Biochemist: The target is glycerophosphoryl diester phosphodiesterase, with this sequence: MKSCYRFILVILLSSCSNMKTITNTPSRDGGFDKQGHRGCRGLMPENTIPAMLHALELNVTTLELDVVITKDKQVVLSHEPFFNHEIATKPDGALVTEAEEKSLNIFHMPYDEVKRFDVGLRPHPRFPQQQKNAAYKPLLRDLFDSIAVYLQSHKRPQPYFNIETKCLPVTDDIFHPKPEEFVELLMAVIREKKMEQWVIIQSFDFRTLQYLHQHYPNIKTAMLIEDDDQRGIEKQIESLGFMPTIYSPHYSLVNKQLISYCHQRKIKVIPWTVNTKEEIEQLKTMGVDGIISDYPNLF

The starting minibinder is: DEEERRRKARRYKRELKEKLRAWKRSGYKDDKPLVRAVIKFLIIRLESDGDDDDEDVKEGEKVLKKYERKWYR

Co-folded model of the target and the binder:
Amino acid sequence: MKSCYRFILVILLSSCSNMKTITNTPSRDGGFDKQGHRGCRGLMPENTIPAMLHALELNVTTLELDVVITKDKQVVLSHEPFFNHEIATKPDGALVTEAEEKSLNIFHMPYDEVKRFDVGLRPHPRFPQQQKNAAYKPLLRDLFDSIAVYLQSHKRPQPYFNIETKCLPVTDDIFHPKPEEFVELLMAVIREKKMEQWVIIQSFDFRTLQYLHQHYPNIKTAMLIEDDDQRGIEKQIESLGFMPTIYSPHYSLVNKQLISYCHQRKIKVIPWTVNTKEEIEQLKTMGVDGIISDYPNLF
Amino acid sequence: DEEERRRKARRYKRELKEKLRAWKRSGYKDDKPLVRAVIKFLIIRLESDGDDDDEDVKEGEKVLKKYERKWYR
Repeated sequence: MKSCYRFILVILLSSCSNMKTITNTPSRDGGFDKQGHRGCRGLMPENTIPAMLHALELNVTTLELDVVITKDKQVVLSHEPFFNHEIATKPDGALVTEAEEKSLNIFHMPYDEVKRFDVGLRPHPRFPQQQKNAAYKPLLRDLFDSIAVYLQSHKRPQPYFNIETKCLPVTDDIFHPKPEEFVELLMAVIREKKMEQWVIIQSFDFRTLQYLHQHYPNIKTAMLIEDDDQRGIEKQIESLGFMPTIYSPHYSLVNKQLISYCHQRKIKVIPWTVNTKEEIEQLKTMGVDGIISDYPNLF
Repeated sequence: DEEERRRKARRYKRELKEKLRAWKRSGYKDDKPLVRAVIKFLIIRLESDGDDDDEDVKEGEKVLKKYERKWYR
């Protein structure tokens, strides 16, 4: 007889799925999508569980984050595929230097090694208001579990997760797997936690979005556009090869013509990274559908 | 282990220098092979190896920095 806890686990998973009915319209007061950049990088250590929980306390509707792949094929939160010298302290207590950071390649480390680095105690040179707390880079599956526990105990609506695949053609097999394997590893975690309806996958490298569109067409996608991309939206969408859920340009590229073009095609416009109240209000007035900010307290 | 790392570091540095020369001969057109060679070298080198004064390594790192701002934002 395989144990009763297997049946209890199945029941609990079904019960967790039903808990999302508390507030079924998480941002429908105006429909504005408040996205916390790496949680809330201006206030808390980026891409950590404490940062995500703090962003929820600030009433974000979406948690924005970045993922990379470890040597043992675990999906971990990180903006860089290596330990960045602005945030990281080595297990022996030495600060990561700019010269060594790329040698600390997460794709070549098992997660047990990755977890030993601190990313929350080091003062961040660009975010002086950021709170300092011991933290490590979490697994995506552990983030999903921690958020689920938090939502249940605090009666908060289910947030979306806007997840960036840190993938570039020039670094294939150096810092990350090729797009197919990257997406399959990511989707395995999303499906394990039954989070398909609550995720958006964003990328500057369109190859992961193209693979998703072909093999996981129900997954929401966001195309990320840098400020120096001069192709224009028509060529960018042509390069993507399908209509994404979201167009996410650098905020300096946003104008009313861009917004009108996207809205005629049922594409949402959500620019990044907008860190002043004045710019947030200007973009809201223009008619953007949401904003990614390091300071979600300014929404 | 350490001897294997040093052999790889020497090989990757040589590959960096080869890709740098090829890039220059092409008229500076496609720098992606150079960028990959630079990254592979930077992953494996140690500060104690004393490569920070190598002019080709410095030049390769300048090319990489141009790409870093675009890739890791």

All structures and binding effects here are computed, not measured.

What does I43L/L64F/R69E do to the binder?

Structural biologist: Binder I43 rests on target F175, L64 lies against target K102, and R69 grazes target E226. The modelled interaction gets much weaker, so the start remains the working design. No reliable bound arrangement emerges, and the loss can't be assigned to one edit.

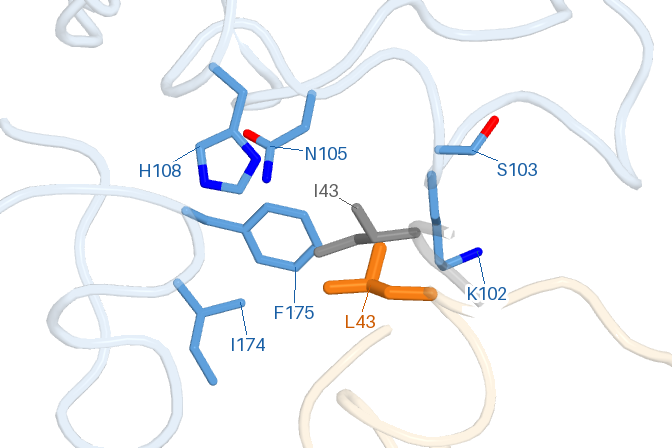
I43L near target N105, I174 and F175, with the old side chain gray, the new one orange and target residues blue. In every panel, a dashed line is a polar contact in that particular model; the discussion ignores those that don't recur across predictions.

Biochemist: What about L42Q?

Structural biologist: L42, in the binder's second helix, leans on target K102. The predicted effect is positive, and this becomes the working design. Glutamine keeps that contact, while binder Y72 gains a hydrogen bond to target E101 and some other contacts lapse. A polar side chain may suit the lysine in this particular background.

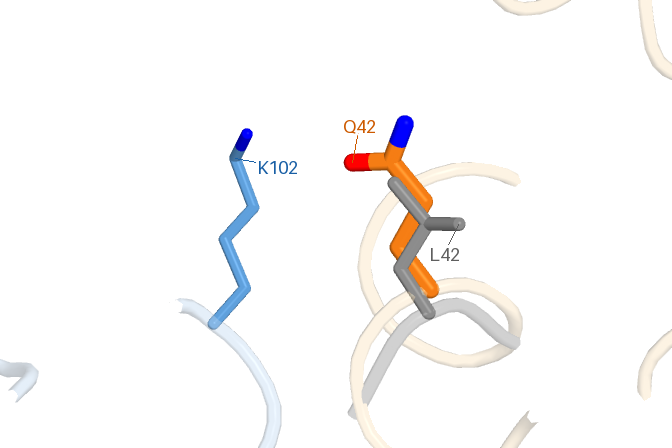
L42Q beside target K102.

Biochemist: And I43V/Y72R/R73F?

Structural biologist: I43 touches target F175, and Y72 meets target F82 and E101. The terminal R73 forms salt bridges with target E226 and D227, and its backbone bonds to target H79. The variant is computed to be favorable, and all three edits carry forward.

V43 touches target N105 and F175, and the R72 backbone bonds to target R38. F73 settles among target H37, F204, L224, W272 and I292, its backbone hydrogen-bonding to H37, R38 and H79. Filling this largely aromatic and aliphatic pocket plausibly helps, though no edit is isolated.

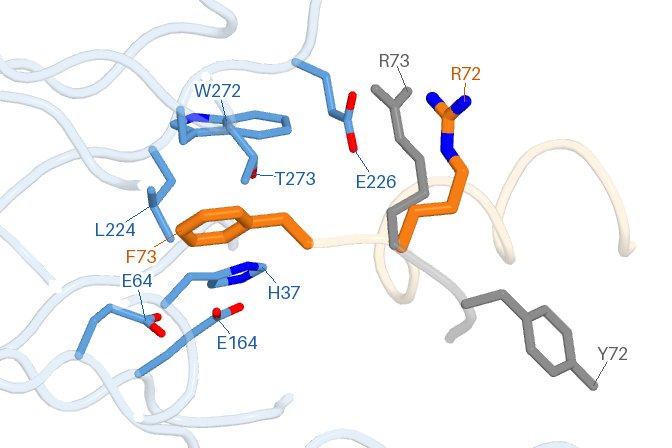
R73F and Y72R with target residues including H37, L224 and W272.

Biochemist: How does V43K fare?

Structural biologist: V43 sits against target N105 and F175. The predicted effect is strongly negative, so valine stays. There is no dependable model of the complex; a long, charged side chain probably fits poorly against that aromatic ring.

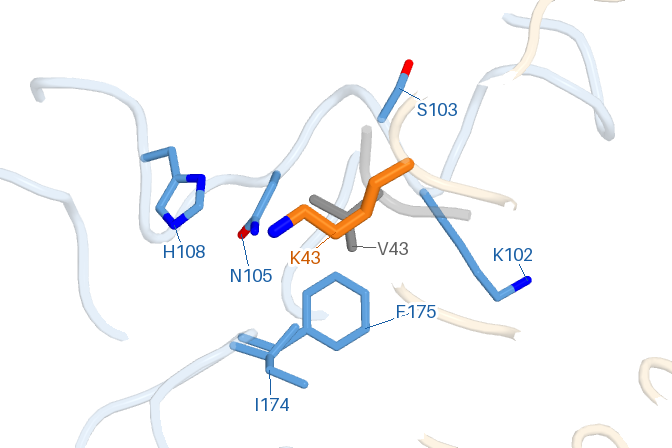
V43K near target K102, N105 and F175.

Biochemist: What happens with G60A/K70Y?

Structural biologist: In the binder's third helix, G60 has no lasting target contact and K70 lies on target L168. The modelled interaction is essentially unchanged, and neither edit is kept. Tyrosine touches the same leucine, perhaps simply substituting its ring for lysine's hydrocarbon stem.

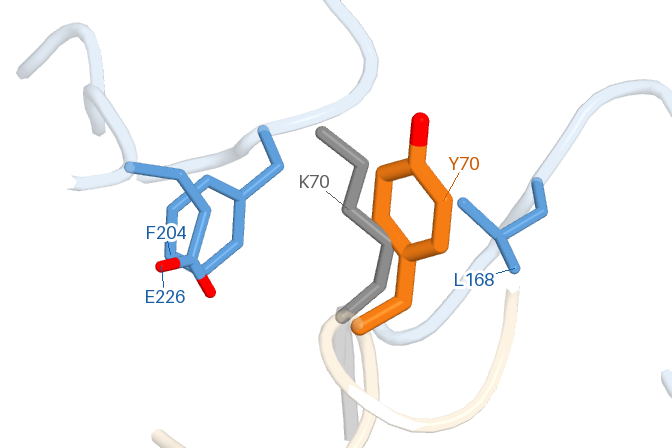
K70Y with target L168, F204 and E226.

Biochemist: And V43S?

Structural biologist: This again replaces the valine touching target N105 and F175. The modelled interaction gets weaker, and the edit is dropped. Serine still reaches F175 but loses N105. Being small and polar, it likely covers this patch less well.

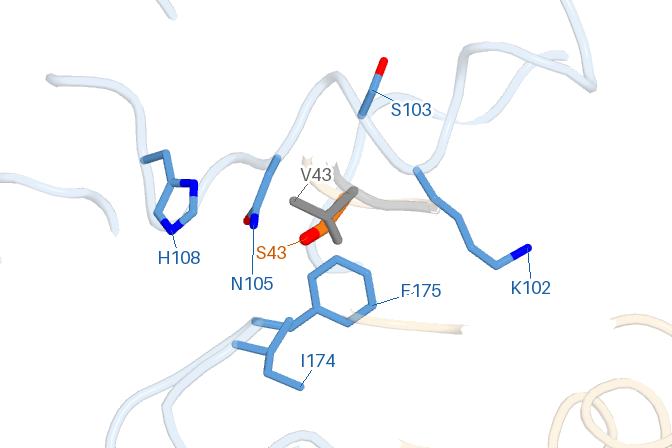
V43S near target N105, I174 and F175.

Biochemist: What does R36E/W71L/F73R do?

Structural biologist: R36 hydrogen-bonds to the target backbone at V170 and D172 and touches I174. W71 lies against target K166, L168 and F175, its backbone bonding to H79, and F73 fills the pocket. The variant is computed to be highly unfavorable and is set aside.

Binder E36 keeps only the I174 contact, as expected of a carboxylate that cannot donate hydrogen bonds to carbonyls. L71 loses target K166 and H79. R73 pairs with target E226 but gives up most of the pocket. Any of these losses could matter.

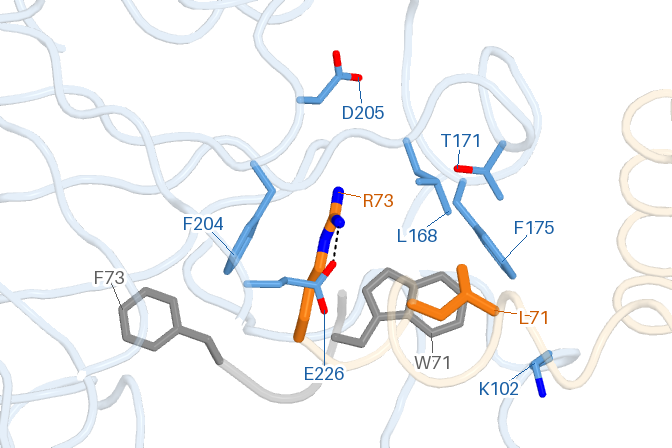
F73R and W71L with target residues including L168, F175, F204 and E226.

Biochemist: How about Q42I/R69K?

Structural biologist: Q42 touches target K102, and R69 forms a salt bridge with target D228. The predicted effect is negative, so the working design stands. I42 retains its neighbor, and K69 pairs with both target D227 and D228. However, binder R72 loses its bond to target R38, and F73 loses target H37. A less well seated tail may outweigh the added salt bridge, though either edit could be responsible.

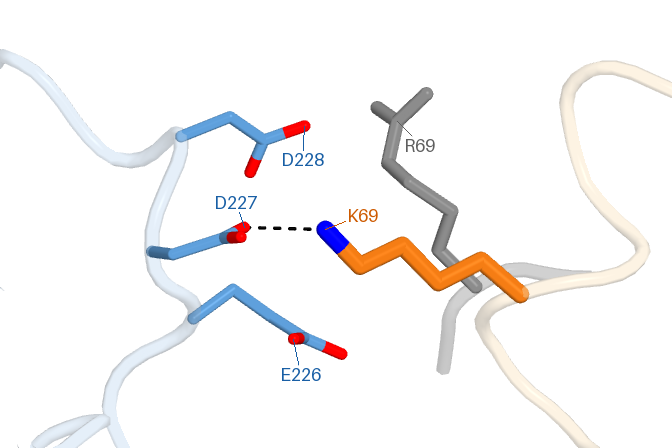
R69K beside target E226, D227 and D228.

Biochemist: And R36Y/E47H/F73N?

Structural biologist: R36 holds the target loop at V170 and D172, E47 touches target A99, and F73 occupies the pocket. The modelled interaction becomes far weaker, and nothing is kept. No trustworthy placement is found. Losing both arginine's hydrogen bonds and the pocket's ring is a plausible cause.

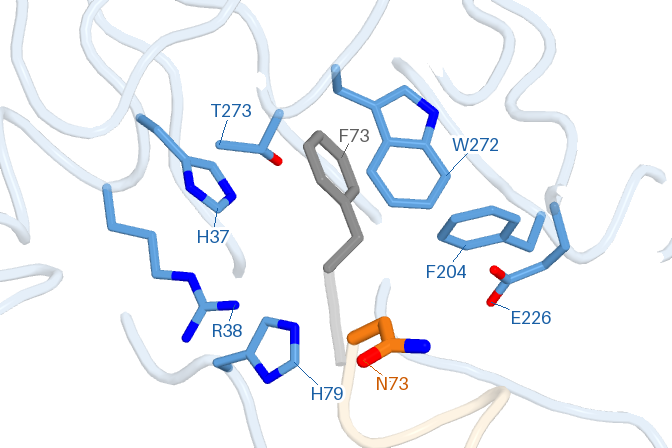
F73N among target residues including H37, F204 and W272.

Biochemist: What about D31K/Q42L?

Structural biologist: D31 makes no persistent target contact, while Q42 rests on target K102. The modelled interaction gets stronger, making this the working design. K31 also stays clear of the target, and L42 still meets K102. Binder R45 now bonds to the backbone of target A99, L64 touches target K102, and K65 pairs with target E98.

Replacing this leucine was predicted to help earlier, so either its value depends on the surrounding sequence or D31K contributes indirectly. The contacts don't settle which.

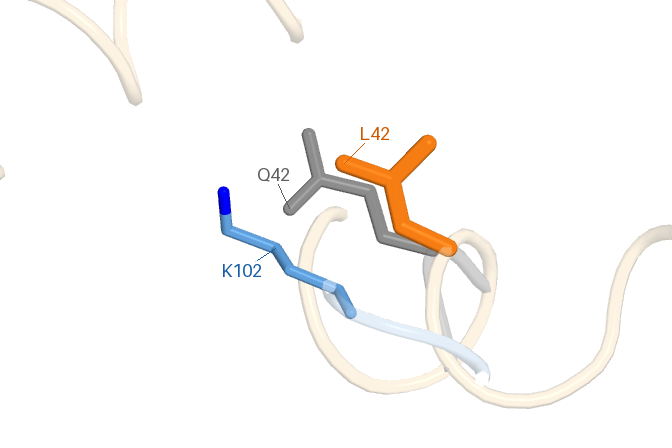
Q42L beside target K102.

Biochemist: What comes of P33L/R36D?

Structural biologist: P33 has no regular partner on the target; R36 bonds to the target backbone at V170 and D172. The predicted effect is sharply negative, and both edits are discarded. The binder's position becomes uncertain. Aspartate cannot supply arginine's hydrogen bonds and may repel target D172, although removing proline could also alter the helix.

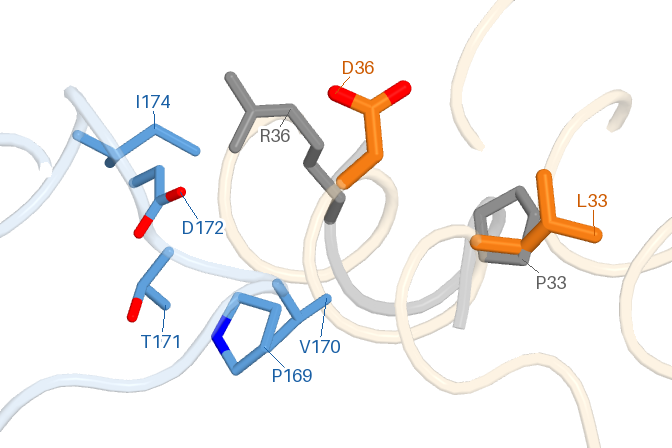
R36D and P33L laid onto the earlier design's pose, near target V170, D172 and I174.

Biochemist: And R36F/L64Q?

Structural biologist: R36 grips that same loop, and L64 lies against target K102. This pair is computed to be very unfavorable and isn't retained. With no convincing complex to inspect, I can only infer that phenylalanine's inability to bond to the loop hurts, possibly alongside poorer packing at binder position 64.

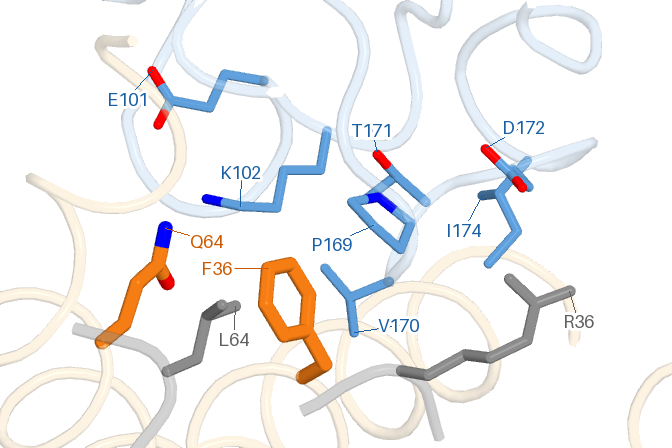
R36F and L64Q laid onto the earlier design's pose, with target K102, V170 and D172.

Biochemist: How does K40R/Y67L/F73Y fare?

Structural biologist: K40 touches target I174, Y67 touches target V170, and F73 sits in the pocket, now also meeting target E64. The modelled interaction gets much weaker, leaving the working design as it is. No clear binding mode appears. The added hydroxyl might crowd the pocket, but disturbed packing on the target loop is also possible.

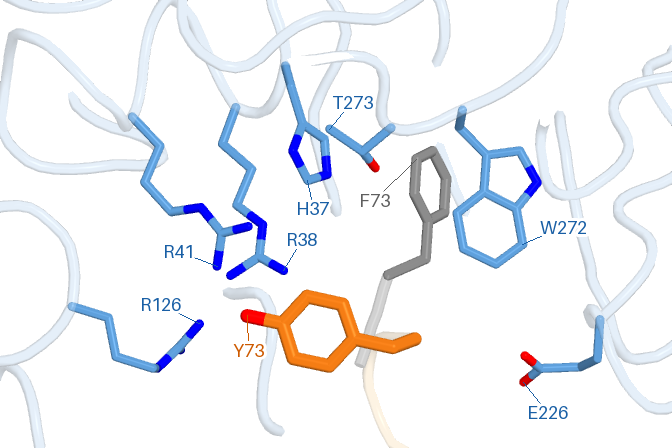
F73Y laid onto the earlier design's pose, near target H37, R38 and W272.

Biochemist: What does K19E do?

Structural biologist: K19, in the binder's first helix, has no sustained contact with the target. The predicted effect is strongly negative, so lysine stays. The binder can no longer be placed reliably, which direct contacts don't explain. The charge reversal might disturb its fold or overall electrostatics.

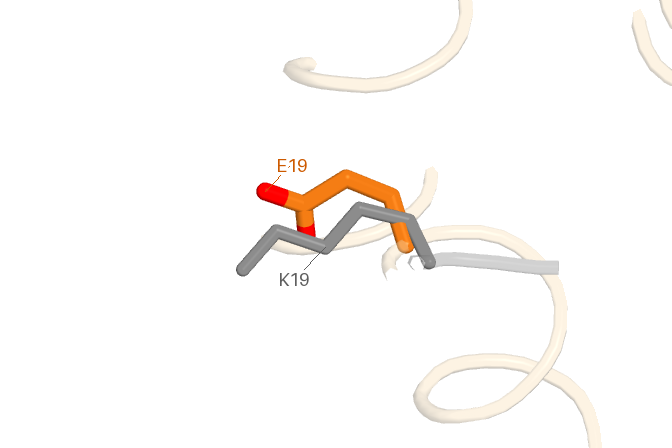
K19E laid onto the earlier design's pose, with no target residue close enough to draw.

Biochemist: And E47D?

Structural biologist: E47, in a binder loop, has no stable target contact in the working design. The predicted effect is about neutral, and glutamate stays. Aspartate just brushes target A99, suggesting that side-chain length matters little at this edge.

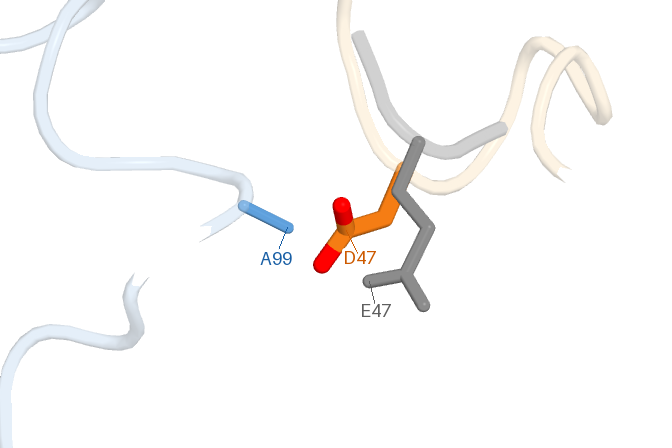
E47D beside target A99.

Biochemist: What about F73K?

Structural biologist: F73 is surrounded by target H37, E64, F204, L224, W272 and I292. The modelled interaction is about as strong as before, and phenylalanine is retained. Lysine preserves the backbone bonds to target H37, R38 and H79, lies along F204, L224 and W272, and forms salt bridges with target E64 and E164. Pairing with those acids may compensate for losing the ring.

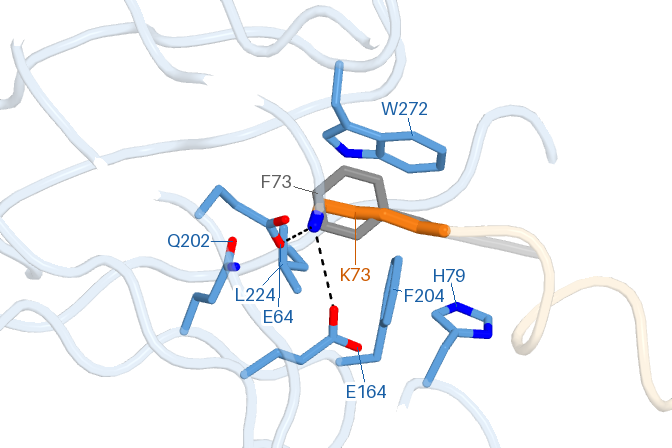
F73K with target residues including E64, E164, F204 and W272.

Biochemist: Which design comes out best overall?

Structural biologist: The one carrying D31K/I43V/Y72R/R73F, with position 42 back at leucine. Its modelled interaction is far stronger than the start's, and its interface is predicted with confidence. Its sequence is: DEEERRRKARRYKRELKEKLRAWKRSGYKDKKPLVRAVIKFLVIRLESDGDDDDEDVKEGEKVLKKYERKWRF

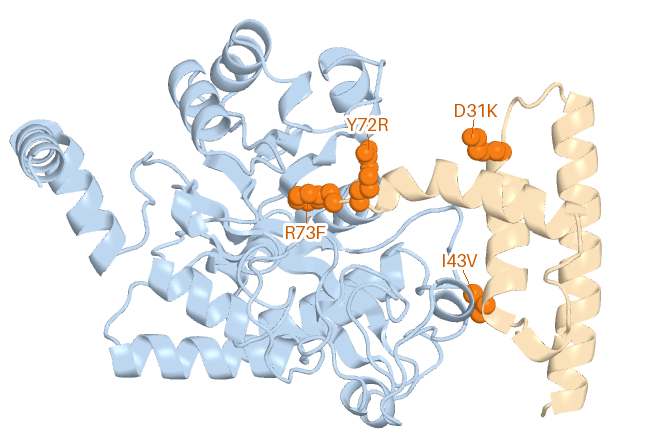
The whole final complex, with the target pale blue, the binder pale orange and side chains that differ from the start as orange spheres.

Biochemist: So what does this target want from a binder?

Structural biologist: The predictions favor a tail whose backbone bonds to target H37, R38 and H79, with binder residue 73 filling the pocket lined by target F204, L224 and W272. Phenylalanine suits it, and lysine does about as well. Arginine, asparagine and tyrosine appear in poorer designs, always alongside other differences.

Along the target loop from L168 to F175, they favor binder R36 donating hydrogen bonds, supported by packing from V35, I39, K40, Y67 and W71. Every variant replacing R36 is computed to be much worse, though none changes it alone. Binder position 43 prefers compact, nonpolar valine to serine and especially lysine. Binder L42, L64 and E68 surround target K102 with hydrocarbon and a complementary charge, although the preference at 42 is unresolved.

The predictions tolerate the edits tried alone or together at binder positions 60 and 70, and aspartate at 47, but argue against glutamate at 19, even though it lies away from the interface.